Substitutions in a minibinder against glutathione-specific gamma-glutamylcyclotransferase

The target, a glutathione-specific gamma-glutamylcyclotransferase from Alphaproteobacteria: MKNPFFFGYGSLVNKSTHLYENAHTARISGWRRTWRHTPHHPVSLLTATPCAASEIDGLIAEVPNANWQALDERESGYDRHVATTVAHPLSHTPEIAIYAVPLQVPFQSPHAPRILLSYLDVVVQGFLLEYGEEGVARFFATTDGWDTPILNDRATPQYPRARILSPDQTALVDDFIARLAMKPQ

The starting design, a helical minibinder of 70 residues: MEITVDEVFDLGLEKAKKYMGDERAEYVKKNFTEEEKERALKLYNKAKKNGLSSDEALEKVVVFFLFQFL

Predicted starting complex, target first:
Amino acid sequence: MKNPFFFGYGSLVNKSTHLYENAHTARISGWRRTWRHTPHHPVSLLTATPCAASEIDGLIAEVPNANWQALDERESGYDRHVATTVAHPLSHTPEIAIYAVPLQVPFQSPHAPRILLSYLDVVVQGFLLEYGEEGVARFFATTDGWDTPILNDRATPQYPRARILSPDQTALVDDFIARLAMKPQ
Amino acid sequence: MEITVDEVFDLGLEKAKKYMGDERAEYVKKNFTEEEKERALKLYNKAKKNGLSSDEALEKVVVFFLFQFL
């Protein structure tokens, strides 16, 4: 039996955050990436929601021995869904799963949660390494929820898998964030 | 009033239990390295230096623990 794969669209795209192997760039149809607030988490989470007209870039990687337990634990704030619309370069059609925040959980936080910059840095670094700068541009263009403020925690990262970005990588992230601030209101 | 690394870790983990549950909290307790505990202390001390309350500083530590699982 062949192992299943996960489809990652956020921190899982950054291979330095995990040890999963046999990784390939991939794209999923029918899903939209978005920042989302939930009452069960004190910061904004990157997630995906069903969206028929949309597709997003990501990374598939092999789940050894179909042992979903470890990945389910890492992604415990998310539900695991079967993903049937993934374009990938494998010569076979494995079972693929995608993690998303439960779709029916309403936003009920009395405070406006923040996007952690240390977390965004890791996600953007992943897209840069796997897809190049054009892939970073697509990440920003295919992600909703940028009206959520970004908390600059780079000096003392709250994200435990935070990476040290090179000066060029830091500048790239800052440039895209600055472009968001120039959008008309 | 200087808080120790073990105090921050223990208080932060107790506060995190309402989000992660006892089983994951026990995993963190058993498996966190001294470097990871020092990062939690650094988050707490930075928050206190910036004028946050002890509870607000512990919330930074709680976020750090929760993101182990996200």

The site on the target consisted mostly of loops, including Pro39 to Val43, Ser76 to Tyr78 and Thr156 to Ala162. Helices contributed Ser11, Glu73, Arg74 and Tyr119, with Leu45 on a strand and Leu116 on another loop. All structures and outcomes here came from a predictive model, and real binding may differ.

The starting design could not be placed reliably on the target. It served as the best design so far until a variant surpassed it.

The first variant was R39W/F64W/F69Y, and it was predicted to be a looser binder than the starting design. It put large aromatic side chains on binder helices 3 and 4. Its position on the target remained uncertain, so no contact could explain the result.

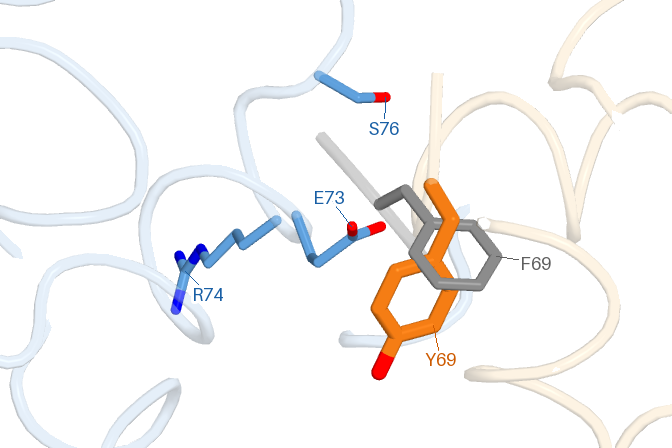
F69Y near target Glu73, Arg74 and Ser76, with the old side chain in gray, the new one in orange and target residues in blue. In every panel, a dashed line is a polar contact in that particular model; the text follows the consensus of the predictions, so the two can differ.

Relative to the starting design, V63M/F67D/F69H probably bound worse, according to the model. It lengthened one hydrophobic side chain on helix 4 and replaced two phenylalanines with polar residues. No dependable binding mode emerged.

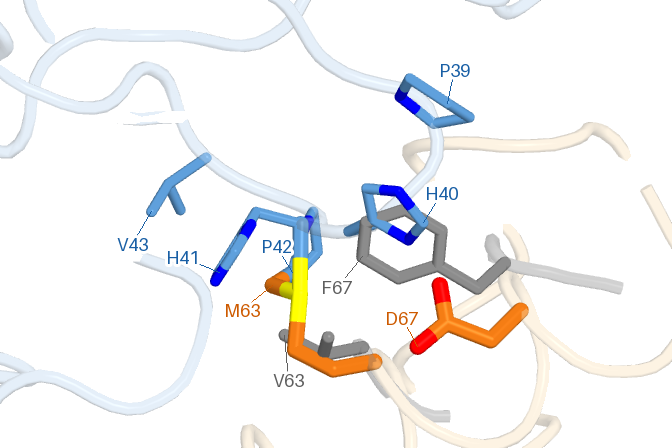
F67D and V63M near target Pro39 to Val43, with the old binder laid onto the new pose.

The binder bearing K60R/F69W underperformed the starting design in the prediction. These helix 4 substitutions kept a positive charge and an aromatic ring while enlarging both side chains, and the placement stayed unresolved.

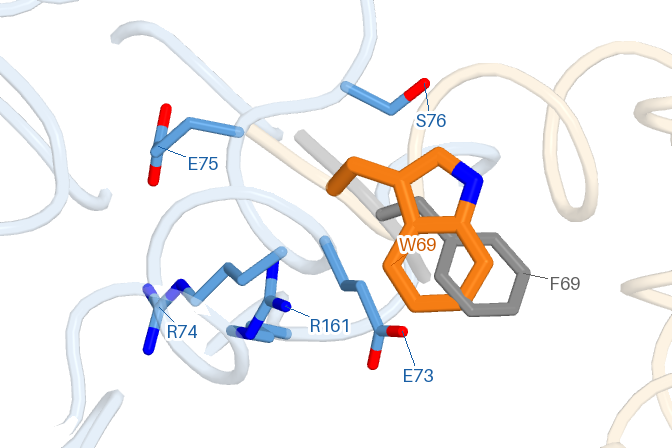
F69W near target Glu73 to Ser76 and Arg161.

Versus the starting design, K60P/F64A/Q68K was expected to bind worse. Proline may have disturbed helix 4, and alanine removed a large hydrophobic surface, but without a trustworthy complex these remained guesses.

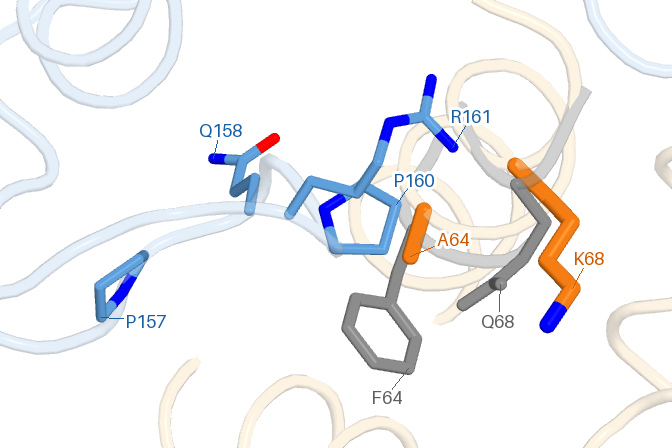
Q68K and F64A near target Pro157, Gln158, Pro160 and Arg161.

K42E/Q68H/F69V gave a worse predicted binder. It reversed a charge on helix 3 and changed two neighbors at the end of helix 4, again leaving no reliable contacts to interpret.

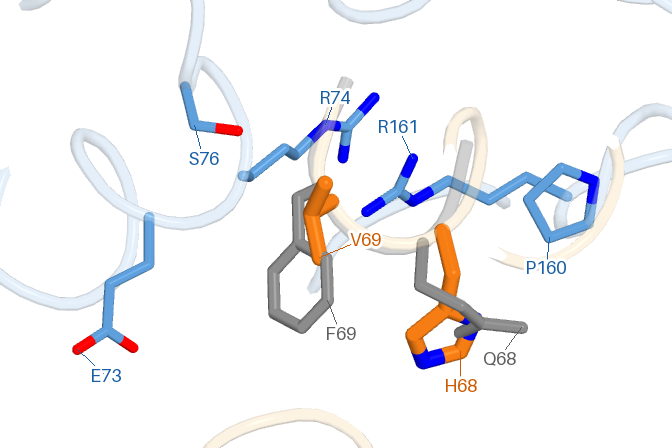
F69V and Q68H near target Glu73, Arg74, Ser76, Pro160 and Arg161.

The sequence containing R24D/F69Y was computed to bind the target more loosely. Reversing a charge on helix 2 and adding a hydroxyl to the ring at binder position 69 did not settle where the binder sat.

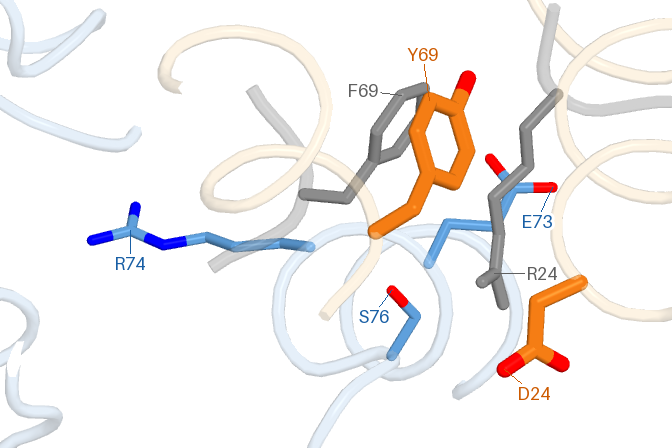
F69Y and R24D near target Glu73, Arg74 and Ser76.

Next came R39Q/V63T/F64S, modelled as a looser binder than the starting design. It removed a charge from helix 3 and made helix 4 more polar. The complex was still too uncertain to read, and the starting design was retained.

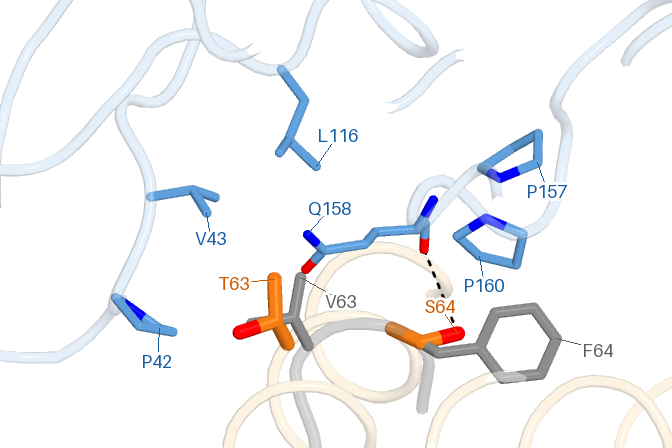
V63T and F64S near target Pro42, Val43, Leu116, Gln158 and Pro160.

Relative to the starting design, M20L/F67M was predicted to bind better, and a credible interface appeared. Binder Met67, on helix 4, lay against target Leu116, Tyr119, Tyr159 and Pro160, while its backbone hydrogen-bonded to Arg161. A flexible, nonpolar methionine plausibly fitted this surface better than a rigid phenylalanine or the aspartate tried earlier. Binder Leu20, on helix 1, made no lasting contact with the target, though an indirect contribution could not be excluded. Both substitutions were carried forward.

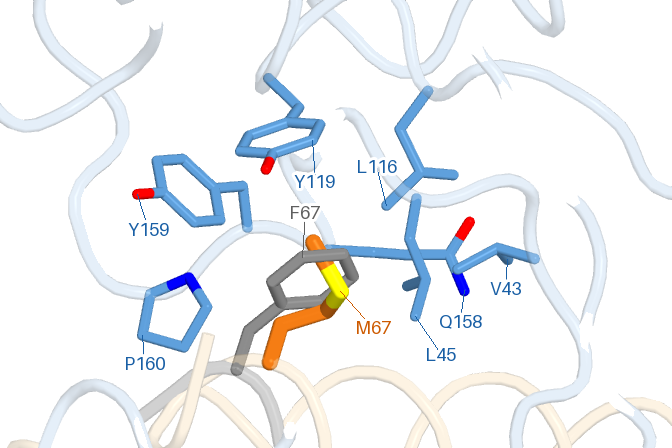
F67M among target Val43, Leu45, Leu116, Tyr119, Tyr159 and Pro160.

The binder bearing L70H alone outperformed the best design so far by a wide predicted margin. At the binder's C-terminus, Leu70 had rested against target His41, Leu45 and Tyr78, with backbone hydrogen bonds to Arg74 and Arg161. His70 kept the Leu45 and Tyr78 packing and added a side-chain hydrogen bond to Tyr78, and its backbone now bonded to Ser11, Tyr159 and Arg161. Binder Met67 also shifted, leaving target Leu116 and reaching Val43 and Leu45. A ring able both to pack and to hydrogen-bond apparently suited this partly polar spot, and L70H was kept.

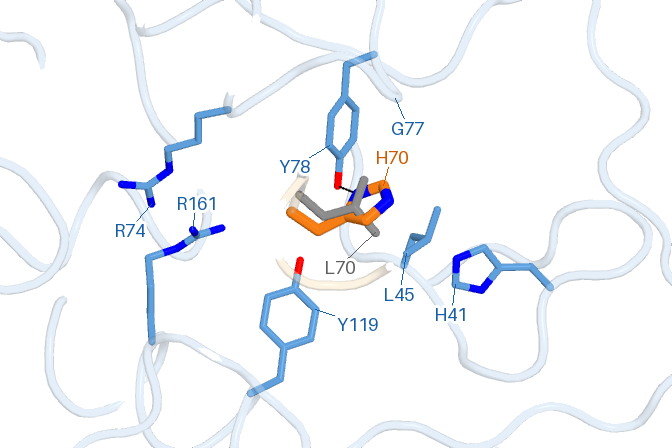
L70H among target His41, Leu45, Arg74, Tyr78 and Arg161.

Versus the best design so far, Y27H/R39I/F64T was computed to bind far worse. Binder Arg39 had lain against target Pro160 and hydrogen-bonded to the backbone of Tyr159 and Pro160, whereas Ile39 lost steady contact altogether. Binder Phe64 had also covered Pro160, and Thr64 offered a hydrogen bond to the Gln158 backbone instead. On helix 2, His27 only grazed target Glu73, where Tyr27 had packed. Losing the grip on Pro160 was a likely cause, although the substitutions were not tested separately.

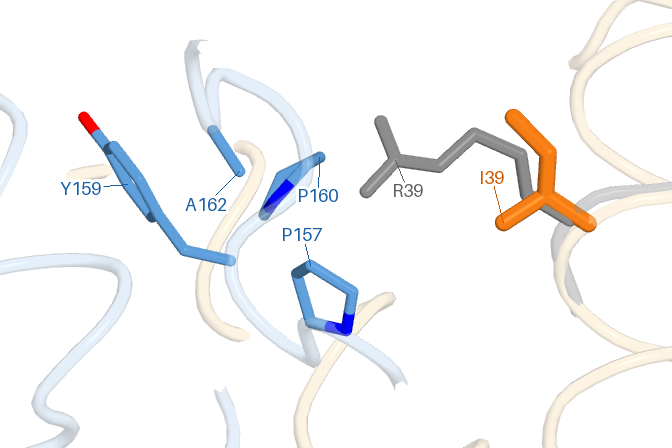
R39I near target Pro157, Tyr159, Pro160 and Ala162.

R39K/L43T/M67S gave a far worse predicted binder, which could no longer be positioned with confidence. It altered the binder's Arg39 at the Pro160 loop, its Leu43 against target Thr156 and Gln158, and its Met67 in the hydrophobic patch. Serine was probably too small and polar to replace methionine, and lysine kept arginine's charge without its broad hydrogen-bonding group. The share of each was unknown.

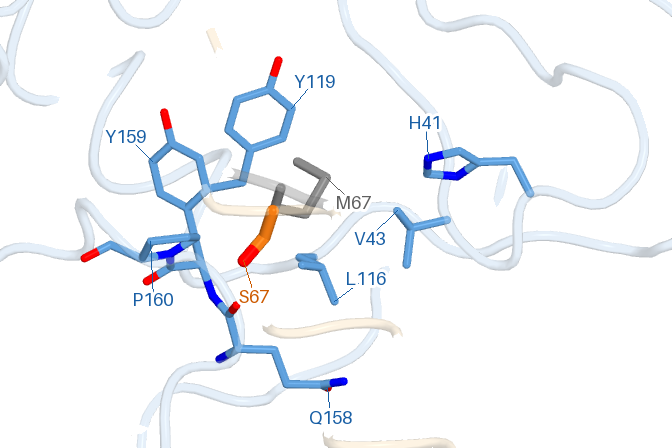
M67S near target Val43, Leu116, Tyr119, Tyr159 and Pro160, with the variant laid onto the earlier design's pose.

The sequence containing K42H/L43I/L66A was expected to bind the target more tightly. On helix 3, His42 only brushed target Thr156, as Lys42 had, and Ile43 kept Leu43's contact with Thr156 but lost Gln158. On helix 4, Ala66 sat against target His41 and Pro42, just as Leu66 had. These contacts did not explain the gain, though they suggested that position 66 needed little bulk. All three substitutions were carried forward.

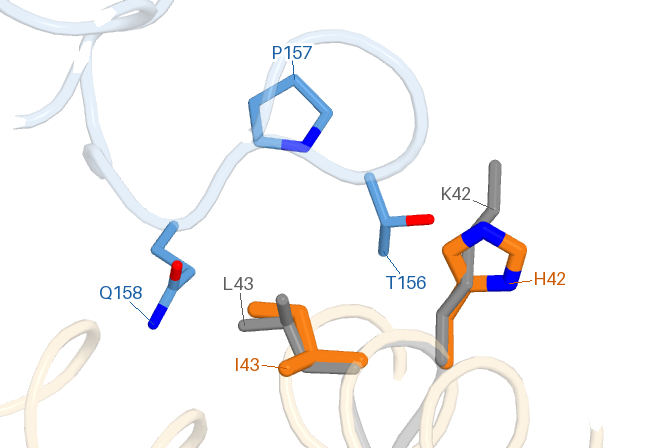
L43I and K42H near target Thr156, Pro157 and Gln158.

The variant Y27I/Q68K/F69L was then evaluated, and it was predicted to be a tighter binder than the best design so far. Binder Ile27 packed against target Glu73 as tyrosine had, while binder Lys30 gained a salt bridge and Asn31 a hydrogen bond to that glutamate. Leu69, like Phe69, only skimmed the target around Glu73 to Tyr78. Lys68 preserved glutamine's contacts with target Pro160 and Arg161 but brought a positive charge near that arginine. Binder Phe64 gained target Gln158, while Met67 lost Pro160 and His70 lost Gly77. Smaller side chains at 27 and 69 may have let helix 2 settle against Glu73, though size alone seemed insufficient, since His27 and Val69 had appeared in less favorable variants. The three substitutions were kept together.

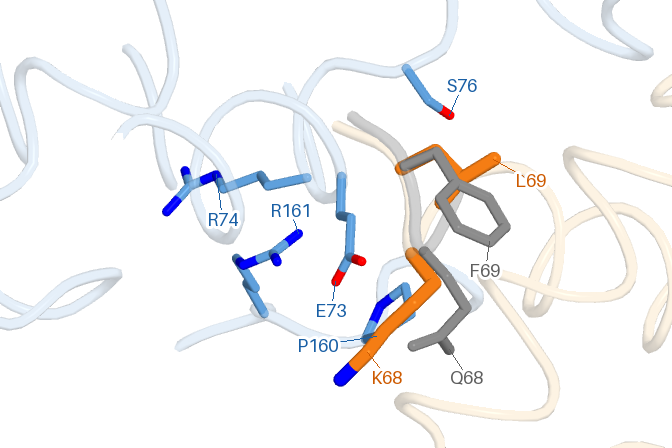
F69L and Q68K near target Glu73, Arg74, Ser76, Pro160 and Arg161.

Relative to the best design so far, R24T/E36L/K60F probably bound far worse, and the model lost a dependable placement. Binder Arg24 had hydrogen-bonded to the target His40 backbone and leaned on Ser76, a span threonine was probably too short to cover. Binder Lys60 had packed against target Gln158 and bonded to it through its backbone, while Glu36 had scarcely reached Pro160. The changes at 24 and 60 were thus the likelier causes.

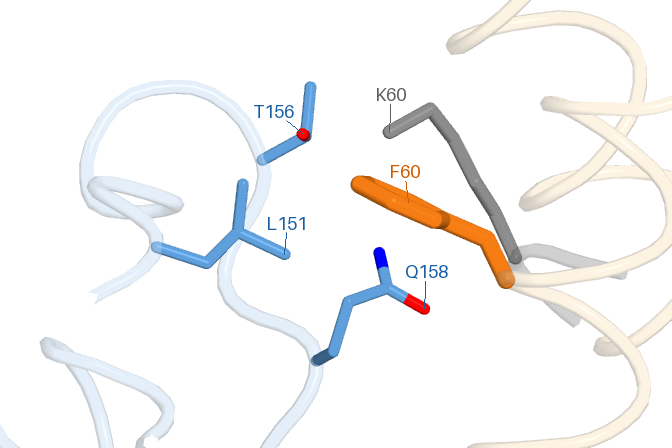
K60F near target Leu151, Thr156 and Gln158.

The binder bearing R24Q/I43A/K60N underperformed the best design so far in the model. Binder Gln24 stayed against target Ser76 but hydrogen-bonded to its backbone instead of that of His40. Ala43 hardly reached target Thr156, and Asn60 kept the backbone bond to Gln158 without the packing. Binder Tyr19 also lost target His41, and Lys46 lost Thr156, although His70 regained Gly77. Shortening these side chains together appeared to thin the interface.

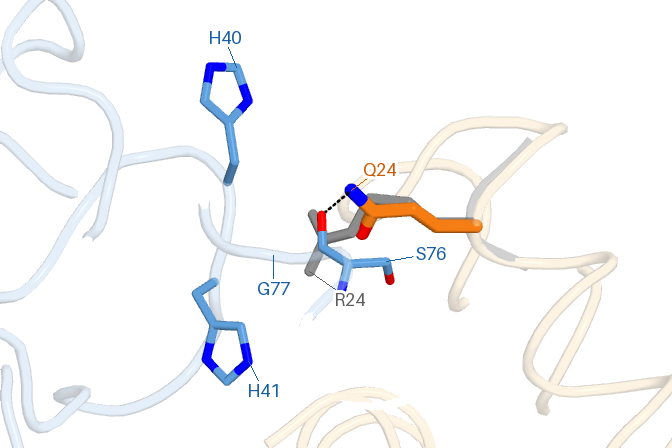
R24Q near target His40, His41, Ser76 and Gly77.

Versus the best design so far, Y19M/N31L was predicted to bind about equally well. Binder Met19 kept tyrosine's contacts with target His41 and Pro42 but not His40, and Met67 lost His41. Leu31 traded asparagine's hydrogen bond to target Glu73 for packing, which binder Lys30 also gained. The changes may have been minor or may have offset each other, and neither was carried forward.

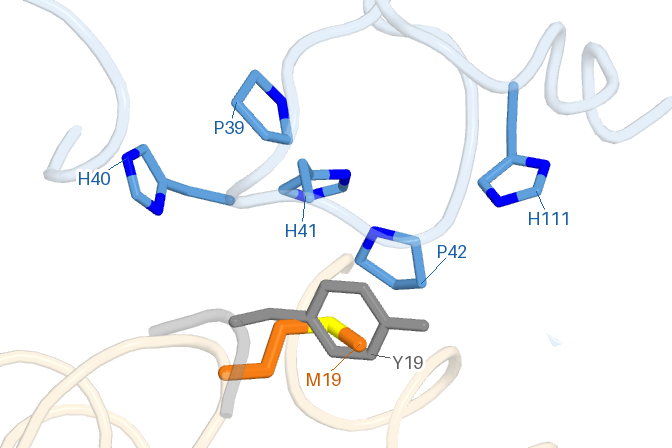
Y19M near target Pro39 to Pro42 and His111.

The best design overall carried M20L/Y27I/K42H/L43I/L66A/F67M/Q68K/F69L/L70H. It had a confidently modelled interface and was predicted to bind far better than the starting design.

Its sequence: MEITVDEVFDLGLEKAKKYLGDERAEIVKKNFTEEEKERALHIYNKAKKNGLSSDEALEKVVVFFAMKLH

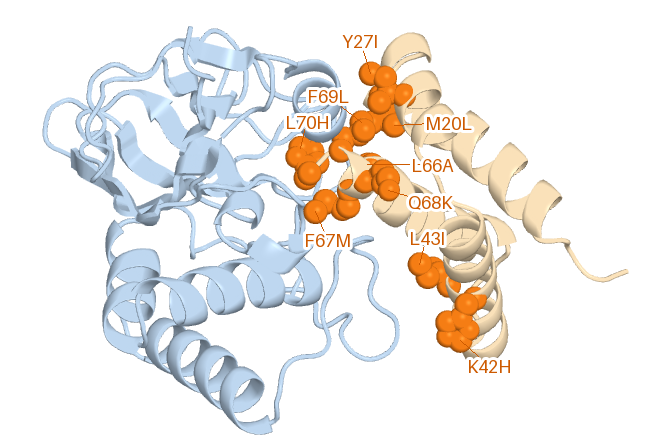
The final complex, with the target in pale blue, the binder in pale orange and side chains that differ from the start as orange spheres.

The predictions favored an interface built on binder helix 4 and the C-terminus. The clearest preference, and the only one isolated, was histidine over leucine at 70, packing against and hydrogen-bonding to target Tyr78 and, in the final design, His41. They also favored a flexible hydrophobic methionine at 67 against target Val43, Leu116, Tyr119 and Tyr159, supported by binder Val63 and by Phe64 over target Pro160. Alanine sufficed at 66.

Around that core, the predictions favored binder arginines at 24 and 39 to reach the target backbone at His40 and at Tyr159 and Pro160. The preferred design also had lysine at 60 against target Gln158, isoleucine at 43 against Thr156, and Ile27 and Lys30 meeting Glu73. Binder positions 19 and 31 appeared more tolerant. The changes to avoid, all judged from combined substitutions, were small or polar residues at 63, 64 and 67, replacement of either arginine, and shortening at 43 and 60.